Antibody Fv variants against subunit F of an archaeal ATP synthase

The starting design is an antibody Fv modelled against subunit F of an archaeal A1A0-type ATP synthase, where it sits across a loop and the adjoining helices.

Target sequence: MRIIAIGSRVFVTSFQLAGVKGVKVESSAEALAEINKMGDTSDVGLVLLSDDIGKEIRTQLTTLRAKRPIPLIFELPSPGSKKEKVDYRALLKQILGV

Starting design: VH: QVQLQESGPGLVKPSETLSLTCTVSGFPISSYEWHWVRQAPGKGLEWLGVIYKSGSPKYNTPFTSRLTISVDTSKNQFSLKLSSVTAADTAVYYCARVADLTFDHWGQGTLVTVSS VL: EIVLTQSPDFQSVTPKEKVTITCRASQSVYVNLHWYQQKPDQSPKLLIKHASTLESGIPSRFSGSGSGTDFTLTINSLEAEDAATYYCQQLDGKSVTFGQGTKLEIK

The predicted pose of the binder on its target:
Amino acid sequence: MRIIAIGSRVFVTSFQLAGVKGVKVESSAEALAEINKMGDTSDVGLVLLSDDIGKEIRTQLTTLRAKRPIPLIFELPSPGSKKEKVDYRALLKQILGV
Amino acid sequence: QVQLQESGPGLVKPSETLSLTCTVSGFPISSYEWHWVRQAPGKGLEWLGVIYKSGSPKYNTPFTSRLTISVDTSKNQFSLKLSSVTAADTAVYYCARVADLTFDHWGQGTLVTVSS
Amino acid sequence: EIVLTQSPDFQSVTPKEKVTITCRASQSVYVNLHWYQQKPDQSPKLLIKHASTLESGIPSRFSGSGSGTDFTLTINSLEAEDAATYYCQQLDGKSVTFGQGTKLEIK
Repeated sequence: MRIIAIGSRVFVTSFQLAGVKGVKVESSAEALAEINKMGDTSDVGLVLLSDDIGKEIRTQLTTLRAKRPIPLIFELPSPGSKKEKVDYRALLKQILGV
Repeated sequence: QVQLQESGPGLVKPSETLSLTCTVSGFPISSYEWHWVRQAPGKGLEWLGVIYKSGSPKYNTPFTSRLTISVDTSKNQFSLKLSSVTAADTAVYYCARVADLTFDHWGQGTLVTVSS
Repeated sequence: EIVLTQSPDFQSVTPKEKVTITCRASQSVYVNLHWYQQKPDQSPKLLIKHASTLESGIPSRFSGSGSGTDFTLTINSLEAEDAATYYCQQLDGKSVTFGQGTKLEIK
């Protein structure tokens, strides 16, 4: 099972530095299109989604989570959404249980 | 409360450039993506393109050579320019916001007639 | 790109009848199919979002159903004010497409 980060260039670059493949998107519609392609035949087990995108497609994400247990979709703070810099490596470790 | 208002000339001569502006109130224009949609008299809705939050545009394929969508964040406006117009470009032009994959706010529309 | 095909193009209906309009997508759009009403000389108005969710302020006689490629808008007990053109719409990250429209008229 693979891990994919979806978000802005800054968001995905932060996870690429932790060795996670990223998909840069311009819009919430693009993000949802990428997630929708991850059906039963995809090897993606976990999606790390920028939360500024997730809030714009909340209804669709709720529907997807109810219909498909895989991939798991975790929404993470977008770059610049908090006063402090977000430690994406630490967040990833928490999600993975390490 | 989000409100959108189209403005620009209602009459454009063939071969010239159609130019419209949408003024957005209620939200910073940089917080959403903004679209242009048109409707020829008696016809259906036709998507023209979008300006994303990043300032990057995307155009419907038939219009890629003639259409420019741009944004002016200081005026909270975005604009459409369609070059080399013909009578086939006569339509009501709408600006609209997309949220949650839907067009939830529309301008009232402005008729642009292309005629000599 | 995803083509949306509506049926019928036109329907003349009697008040209080049930009306059904269909939209078929050329590829799966999951539940990301939305319905709009447009009355003459007005902007389109969002009716149904995400296949089946009624937009706030829309009468309960409107309902939507479907997923994947086949979708239905239903008007239970048609009112005279429902005479309009109806469009389905999707947004797939590449483009926006609308159905060709279904015009409803009152007999």

Numbering is sequential along each chain, and binder residues carry the prefix VH or VL. In CDR-H2, VH Tyr52 rests on the target's loop residues Glu26 and Ser27, VH Ser54 hydrogen-bonds to Glu26, and VH Lys53 forms a salt bridge with Glu56. On the target's helices, VH Leu101 of CDR-H3 lies against Ala29 and Ile57, while VL Leu91 of CDR-L3 also meets Ala29. All structures and binding outcomes described here come from computed models of the interface, not from measurement.

1. VH K53A + VL G93H makes a far poorer predicted binder than the start. The alanine cannot keep the salt bridge to target Glu56, and the histidine adds bulk where glycine grazed target Ala29 and Glu30. The model finds no reliable placement for this design, and the effects of the two mutations cannot be separated.

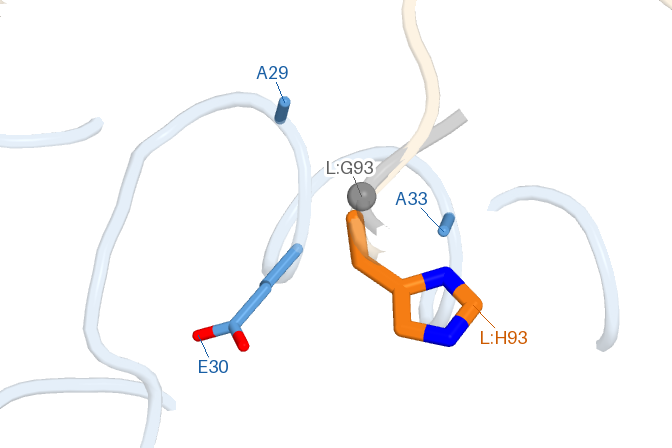
VL G93H is overlaid on the starting pose near target Ala29, Glu30 and Ala33, with the old residue in gray, the new in orange and the target's residues in blue. Only one of the repeated predictions is pictured each time, with dashes for its possible hydrogen bonds; some don't hold up in repeat predictions, and the text doesn't count them.

2. With VH S56N + VL V31D, predicted affinity rises sharply, and both mutations pass into the running best. VH Ser56 only brushed target Glu26, whereas the longer asparagine hydrogen-bonds to it. VL position 31 has no stable contact before or after, and VL Lys94 now lies near the similarly charged target Lys37. The new bond is a plausible source of the gain, although neither mutation is tested alone.

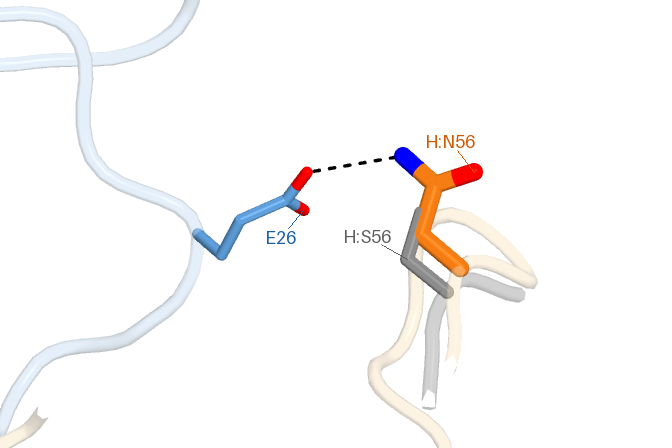
VH S56N is shown beside target Glu26.

3. VH K53V lowers computed binding relative to the running best. Valine gives up the salt bridge to target Glu56 and finds no lasting contact of its own. A bridge appears between VH Lys58 and target Glu30, but apparently does not compensate.

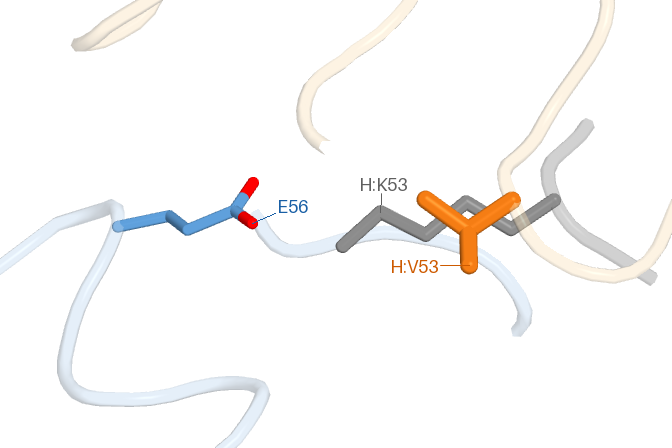
VH K53V is shown with target Glu56.

4. VL Y30K reduces predicted binding. The CDR-L1 tyrosine lay against target Asn36 and hydrogen-bonded to Asp40, and lysine keeps only the Asn36 contact. The cost may come from the missing bond or from placing a positive charge near target Lys37.

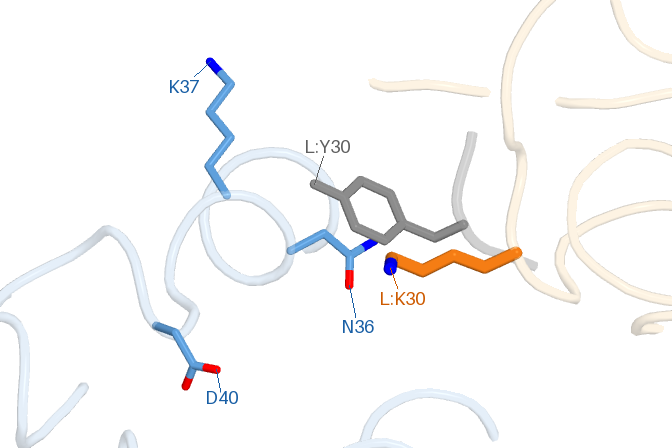
VL Y30K appears with target Asn36, Lys37 and Asp40.

5. VL L91N + VL K94S leaves predicted binding essentially unchanged, and neither mutation is kept. The asparagine loosens the contact with target Ala29, while the serine removes the like-charge pairing with target Lys37. VH Leu101 also shifts from target Gln60 to Ser28. A small loss and a small gain may cancel, or neither position may matter much.

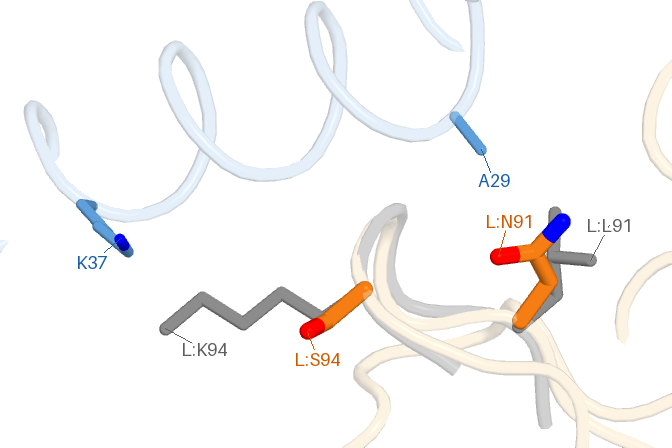
VL L91N + VL K94S is shown with target Ala29 and Lys37.

6. VH Y52N + VL K94H is much less likely to bind, by the model. It removes the aromatic ring that covered target Glu26 and Ser27, along with the lysine near target Lys37. No dependable pose emerges, so the lost ring is only a suspected cause in this pair.

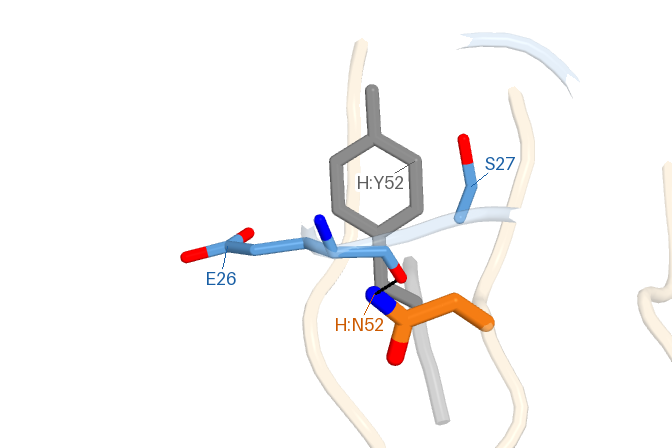
VH Y52N is shown near target Glu26 and Ser27.

7. On VH L101W, predicted affinity falls steeply. Leucine fitted against target Ala29, Ile57 and Gln60, whereas tryptophan contacts Ser28, Ala29, Leu32 and Ile57 and hydrogen-bonds to Ser28. However, VL His50 loses its hydrogen bond to target Gln60, and VL Leu91 parts from Ala29. The larger ring seems to gain its contacts at the expense of the light chain.

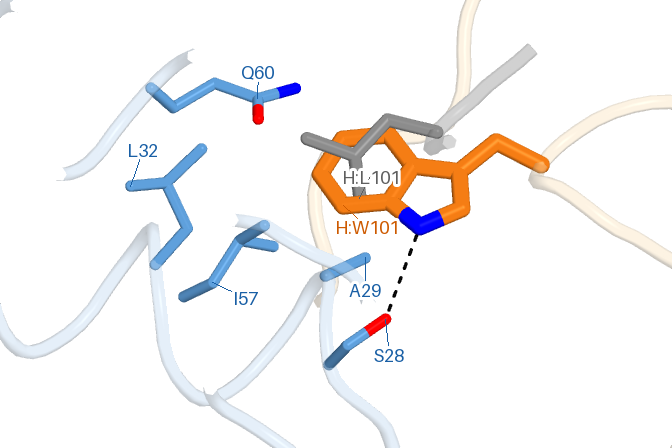
VH L101W appears among target Ser28, Ala29, Leu32, Ile57 and Gln60.

8. VH D100Q gives a better predicted binder and joins the running best. The CDR-H3 aspartate hardly reached target Glu56 and Gln60, while glutamine lies against Glu56 and makes a backbone hydrogen bond with it. Removing a negative charge beside a glutamate probably allows this closer approach. VH Leu101 moves from target Gln60 to Ser28, and VL Lys94 no longer sits close to target Lys37. The VH Lys53 salt bridge to Glu56 is also lost, so it appears dispensable once the glutamine is present.

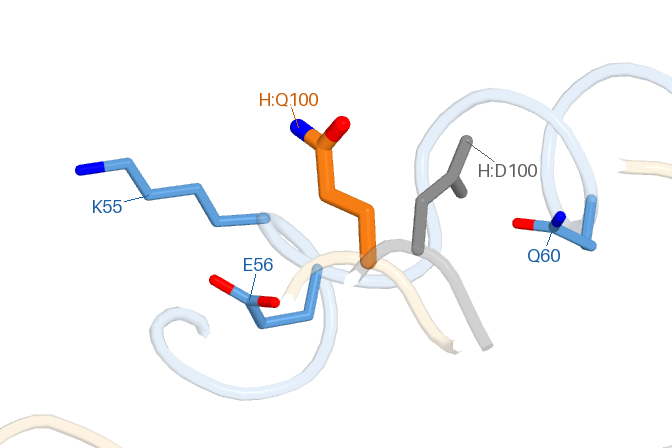
VH D100Q is shown with target Lys55, Glu56 and Gln60.

9. VH Y52N, now alone, greatly reduces predicted binding. Where tyrosine covered target Glu26 and Ser27, asparagine scarcely meets Glu26, and the hydrogen bonds from VH Ser54 and VH Asn56 to that residue disappear. A new salt bridge from VH Lys58 to target Glu30 does not rescue the design. The ring probably holds its CDR-H2 neighbours in position as well as providing contact itself.

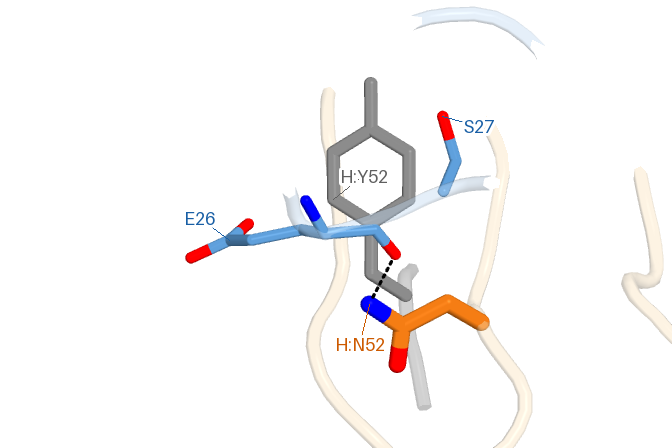
VH Y52N appears beside target Glu26 and Ser27.

10. With VH S54Y, computed binding stays about level, and the serine is retained. Tyrosine trades the hydrogen bond to target Glu26 for one to Asp52, and rests against Ser8, Glu26 and Ile53. VH Lys53 gains a bond to the backbone of target Asp52, but VH Gln100 loses its close fit against Glu56. The broader footprint brings no net benefit.

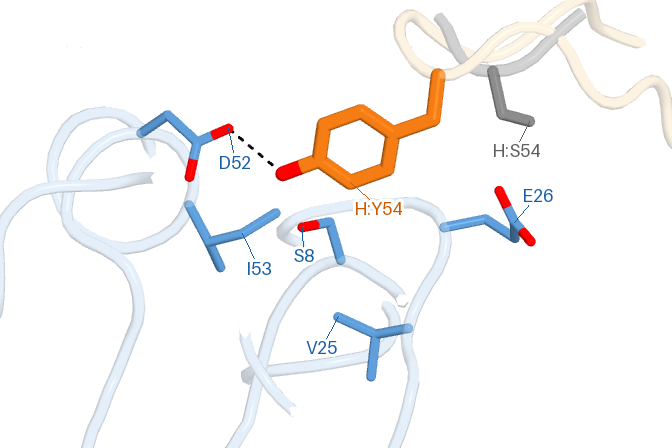
VH S54Y is shown among target Ser8, Val25, Glu26, Asp52 and Ile53.

11. VH A99H has little effect on predicted affinity and is not carried forward. Alanine was in marginal contact with target Glu56, and histidine makes no consistent contact, suggesting that this CDR-H3 side chain contributes little to the interface.

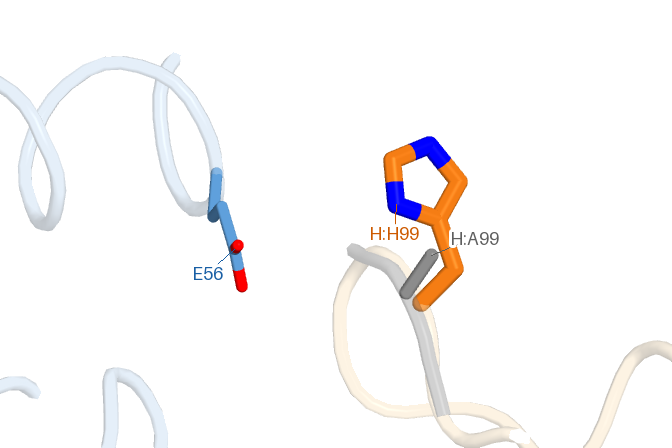
VH A99H is shown near target Glu56.

12. VL N32S is about as likely to bind, by the model, as the running best, which stands. Asparagine skimmed target Leu32 and Gln60, and serine skims only Leu32. There seems to be little to lose by shortening this CDR-L1 residue.

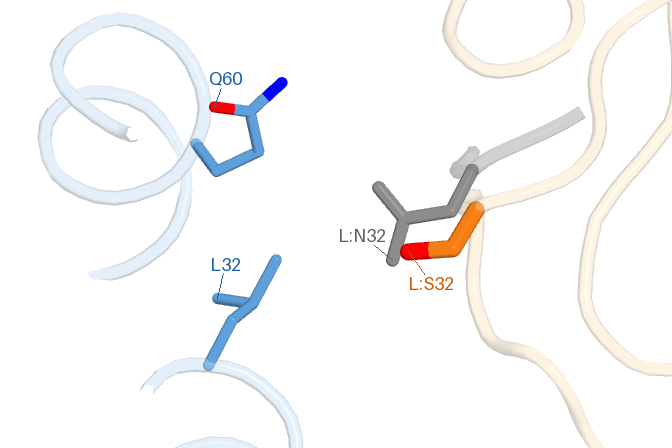
VL N32S appears with target Leu32 and Gln60.

13. VH Y52K + VL D92Y is a much poorer predicted binder. The lysine forms salt bridges with target Glu26 and Glu30, and the new tyrosine settles against Ala33, which aspartate only grazed. VL Gly93 and VL Lys94 gain contacts too. Yet the ring's contact with target Ser27 is gone, as are the bonds from VH Ser54 and VH Asn56 to Glu26. The resemblance to design 9 implicates the loss of VH Tyr52, although the VL mutation may contribute.

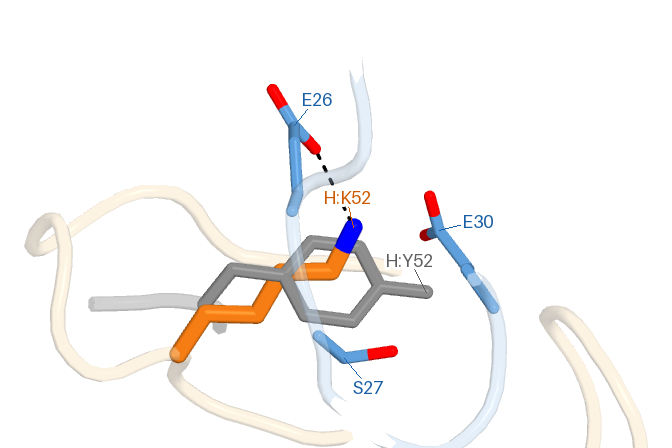
VH Y52K is shown with target Glu26, Ser27 and Glu30.

14. With VL G93K, computed binding goes down. Glycine lay lightly against target Ser27, Ala29 and Glu30, while lysine presses on Glu30 and Ala33 and brings its charge close to Lys37. Repulsion or crowding may outweigh the added contacts, which include a hydrogen bond from VL Asn32 to target Gln60.

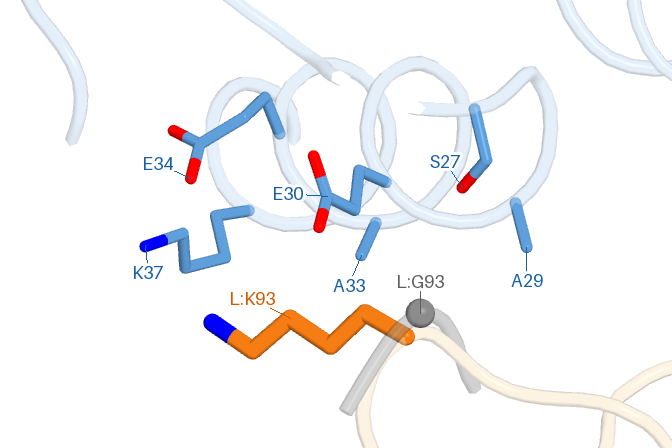
VL G93K appears among target Ser27, Ala29, Glu30, Ala33 and Lys37.

15. VH Q100D + VL V29I lowers predicted affinity. Restoring aspartate gives up the close contact and backbone hydrogen bond with target Glu56, although the VH Lys53 salt bridge returns. VL position 29 has no settled contact in either form. Together with design 8, this points to the lost glutamine as the likely cause.

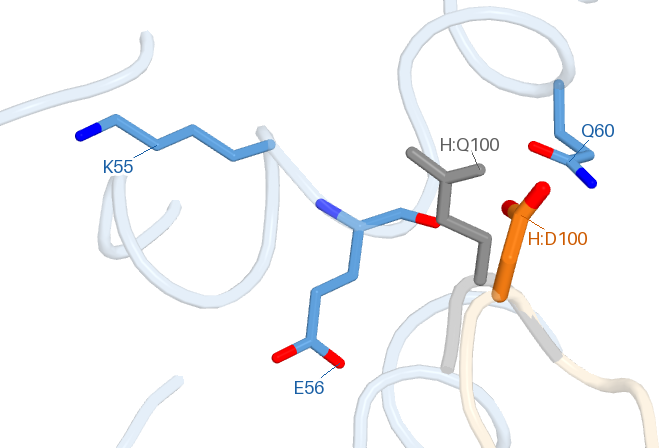
VH Q100D is shown with target Lys55, Glu56 and Gln60.

16. For VH E33R + VL D92G, predicted binding is severely reduced. VH Glu33 of CDR-H1 had only a glancing contact with target Ser27, as did VL Asp92 with target Ala29 and Ala33. These light contacts do not explain so large a loss, and the variant cannot be placed with confidence.

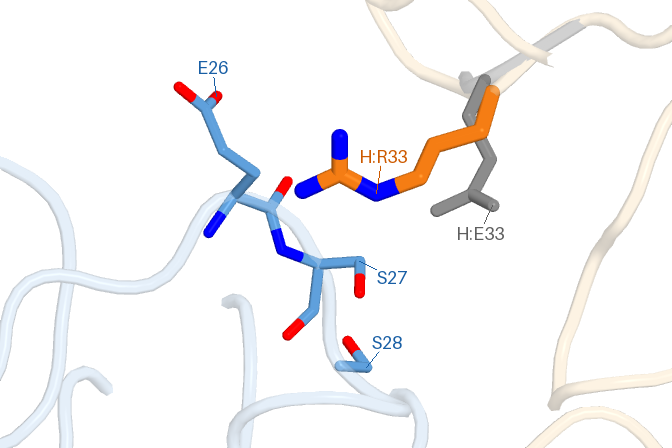
VH E33R is overlaid on the earlier design's pose near target Glu26, Ser27 and Ser28.

17. VL Y30E leaves predicted binding about the same and is not adopted. The tyrosine's contact with target Asn36 gives way to a hydrogen bond from glutamate to the same residue. The ring thus seems replaceable here, and the loss in design 4 may reflect lysine's charge, although the backgrounds differ.

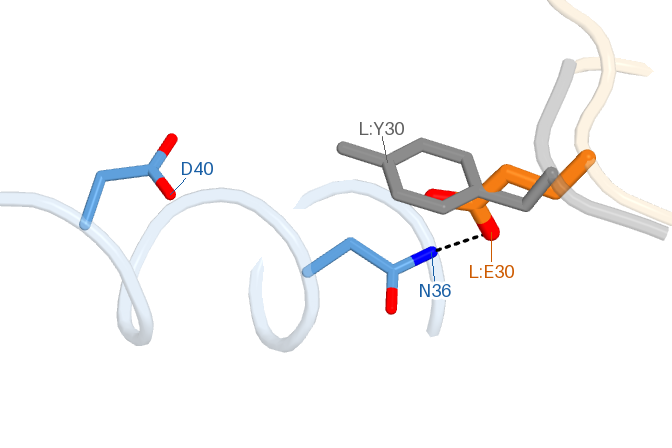
VL Y30E is shown beside target Asn36 and Asp40.

The best design overall is design 8, which carries VH S56N + VH D100Q + VL V31D. It is a far better predicted binder than the start, and its interface is modelled with moderate confidence.

Final design: VH: QVQLQESGPGLVKPSETLSLTCTVSGFPISSYEWHWVRQAPGKGLEWLGVIYKSGNPKYNTPFTSRLTISVDTSKNQFSLKLSSVTAADTAVYYCARVAQLTFDHWGQGTLVTVSS VL: EIVLTQSPDFQSVTPKEKVTITCRASQSVYDNLHWYQQKPDQSPKLLIKHASTLESGIPSRFSGSGSGTDFTLTINSLEAEDAATYYCQQLDGKSVTFGQGTKLEIK

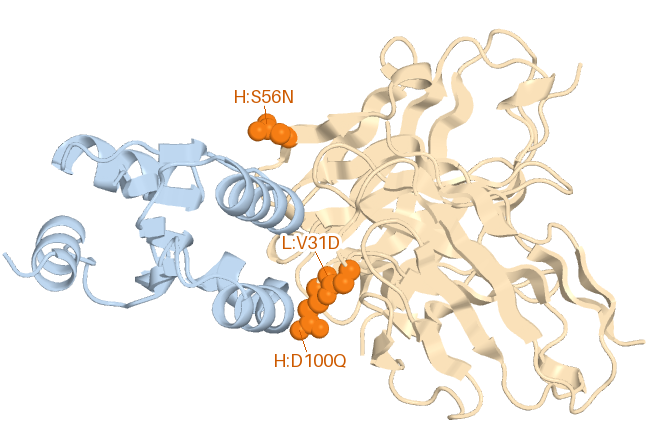
The whole final complex is shown with the target in pale blue, the binder in pale orange and the side chains that differ from the start as orange spheres.

Against this target, the predictions favor a tyrosine at VH 52 over the loop residues Glu26 and Ser27, supported by hydrogen-bond donors to Glu26: asparagine at VH 56 and serine at VH 54, where tyrosine is also tolerated. On the target's helices, they favor neutral glutamine at VH 100 beside Glu56 and a medium-sized hydrophobic side chain, leucine, at VH 101 against Ser28, Ala29 and Ile57. VL Tyr30, VL His50 and VL Leu91 complete the interface at target Asn36, Gln60 and Ala29, respectively, with some latitude at VL 30 and VL 91.

The predictions disfavor replacing VH Tyr52, enlarging VH Leu101 to tryptophan, returning aspartate to VH 100, and placing lysine at VL 30 or VL 93 near target Lys37. Added contacts do not by themselves improve computed binding, particularly when they displace those of neighbouring residues.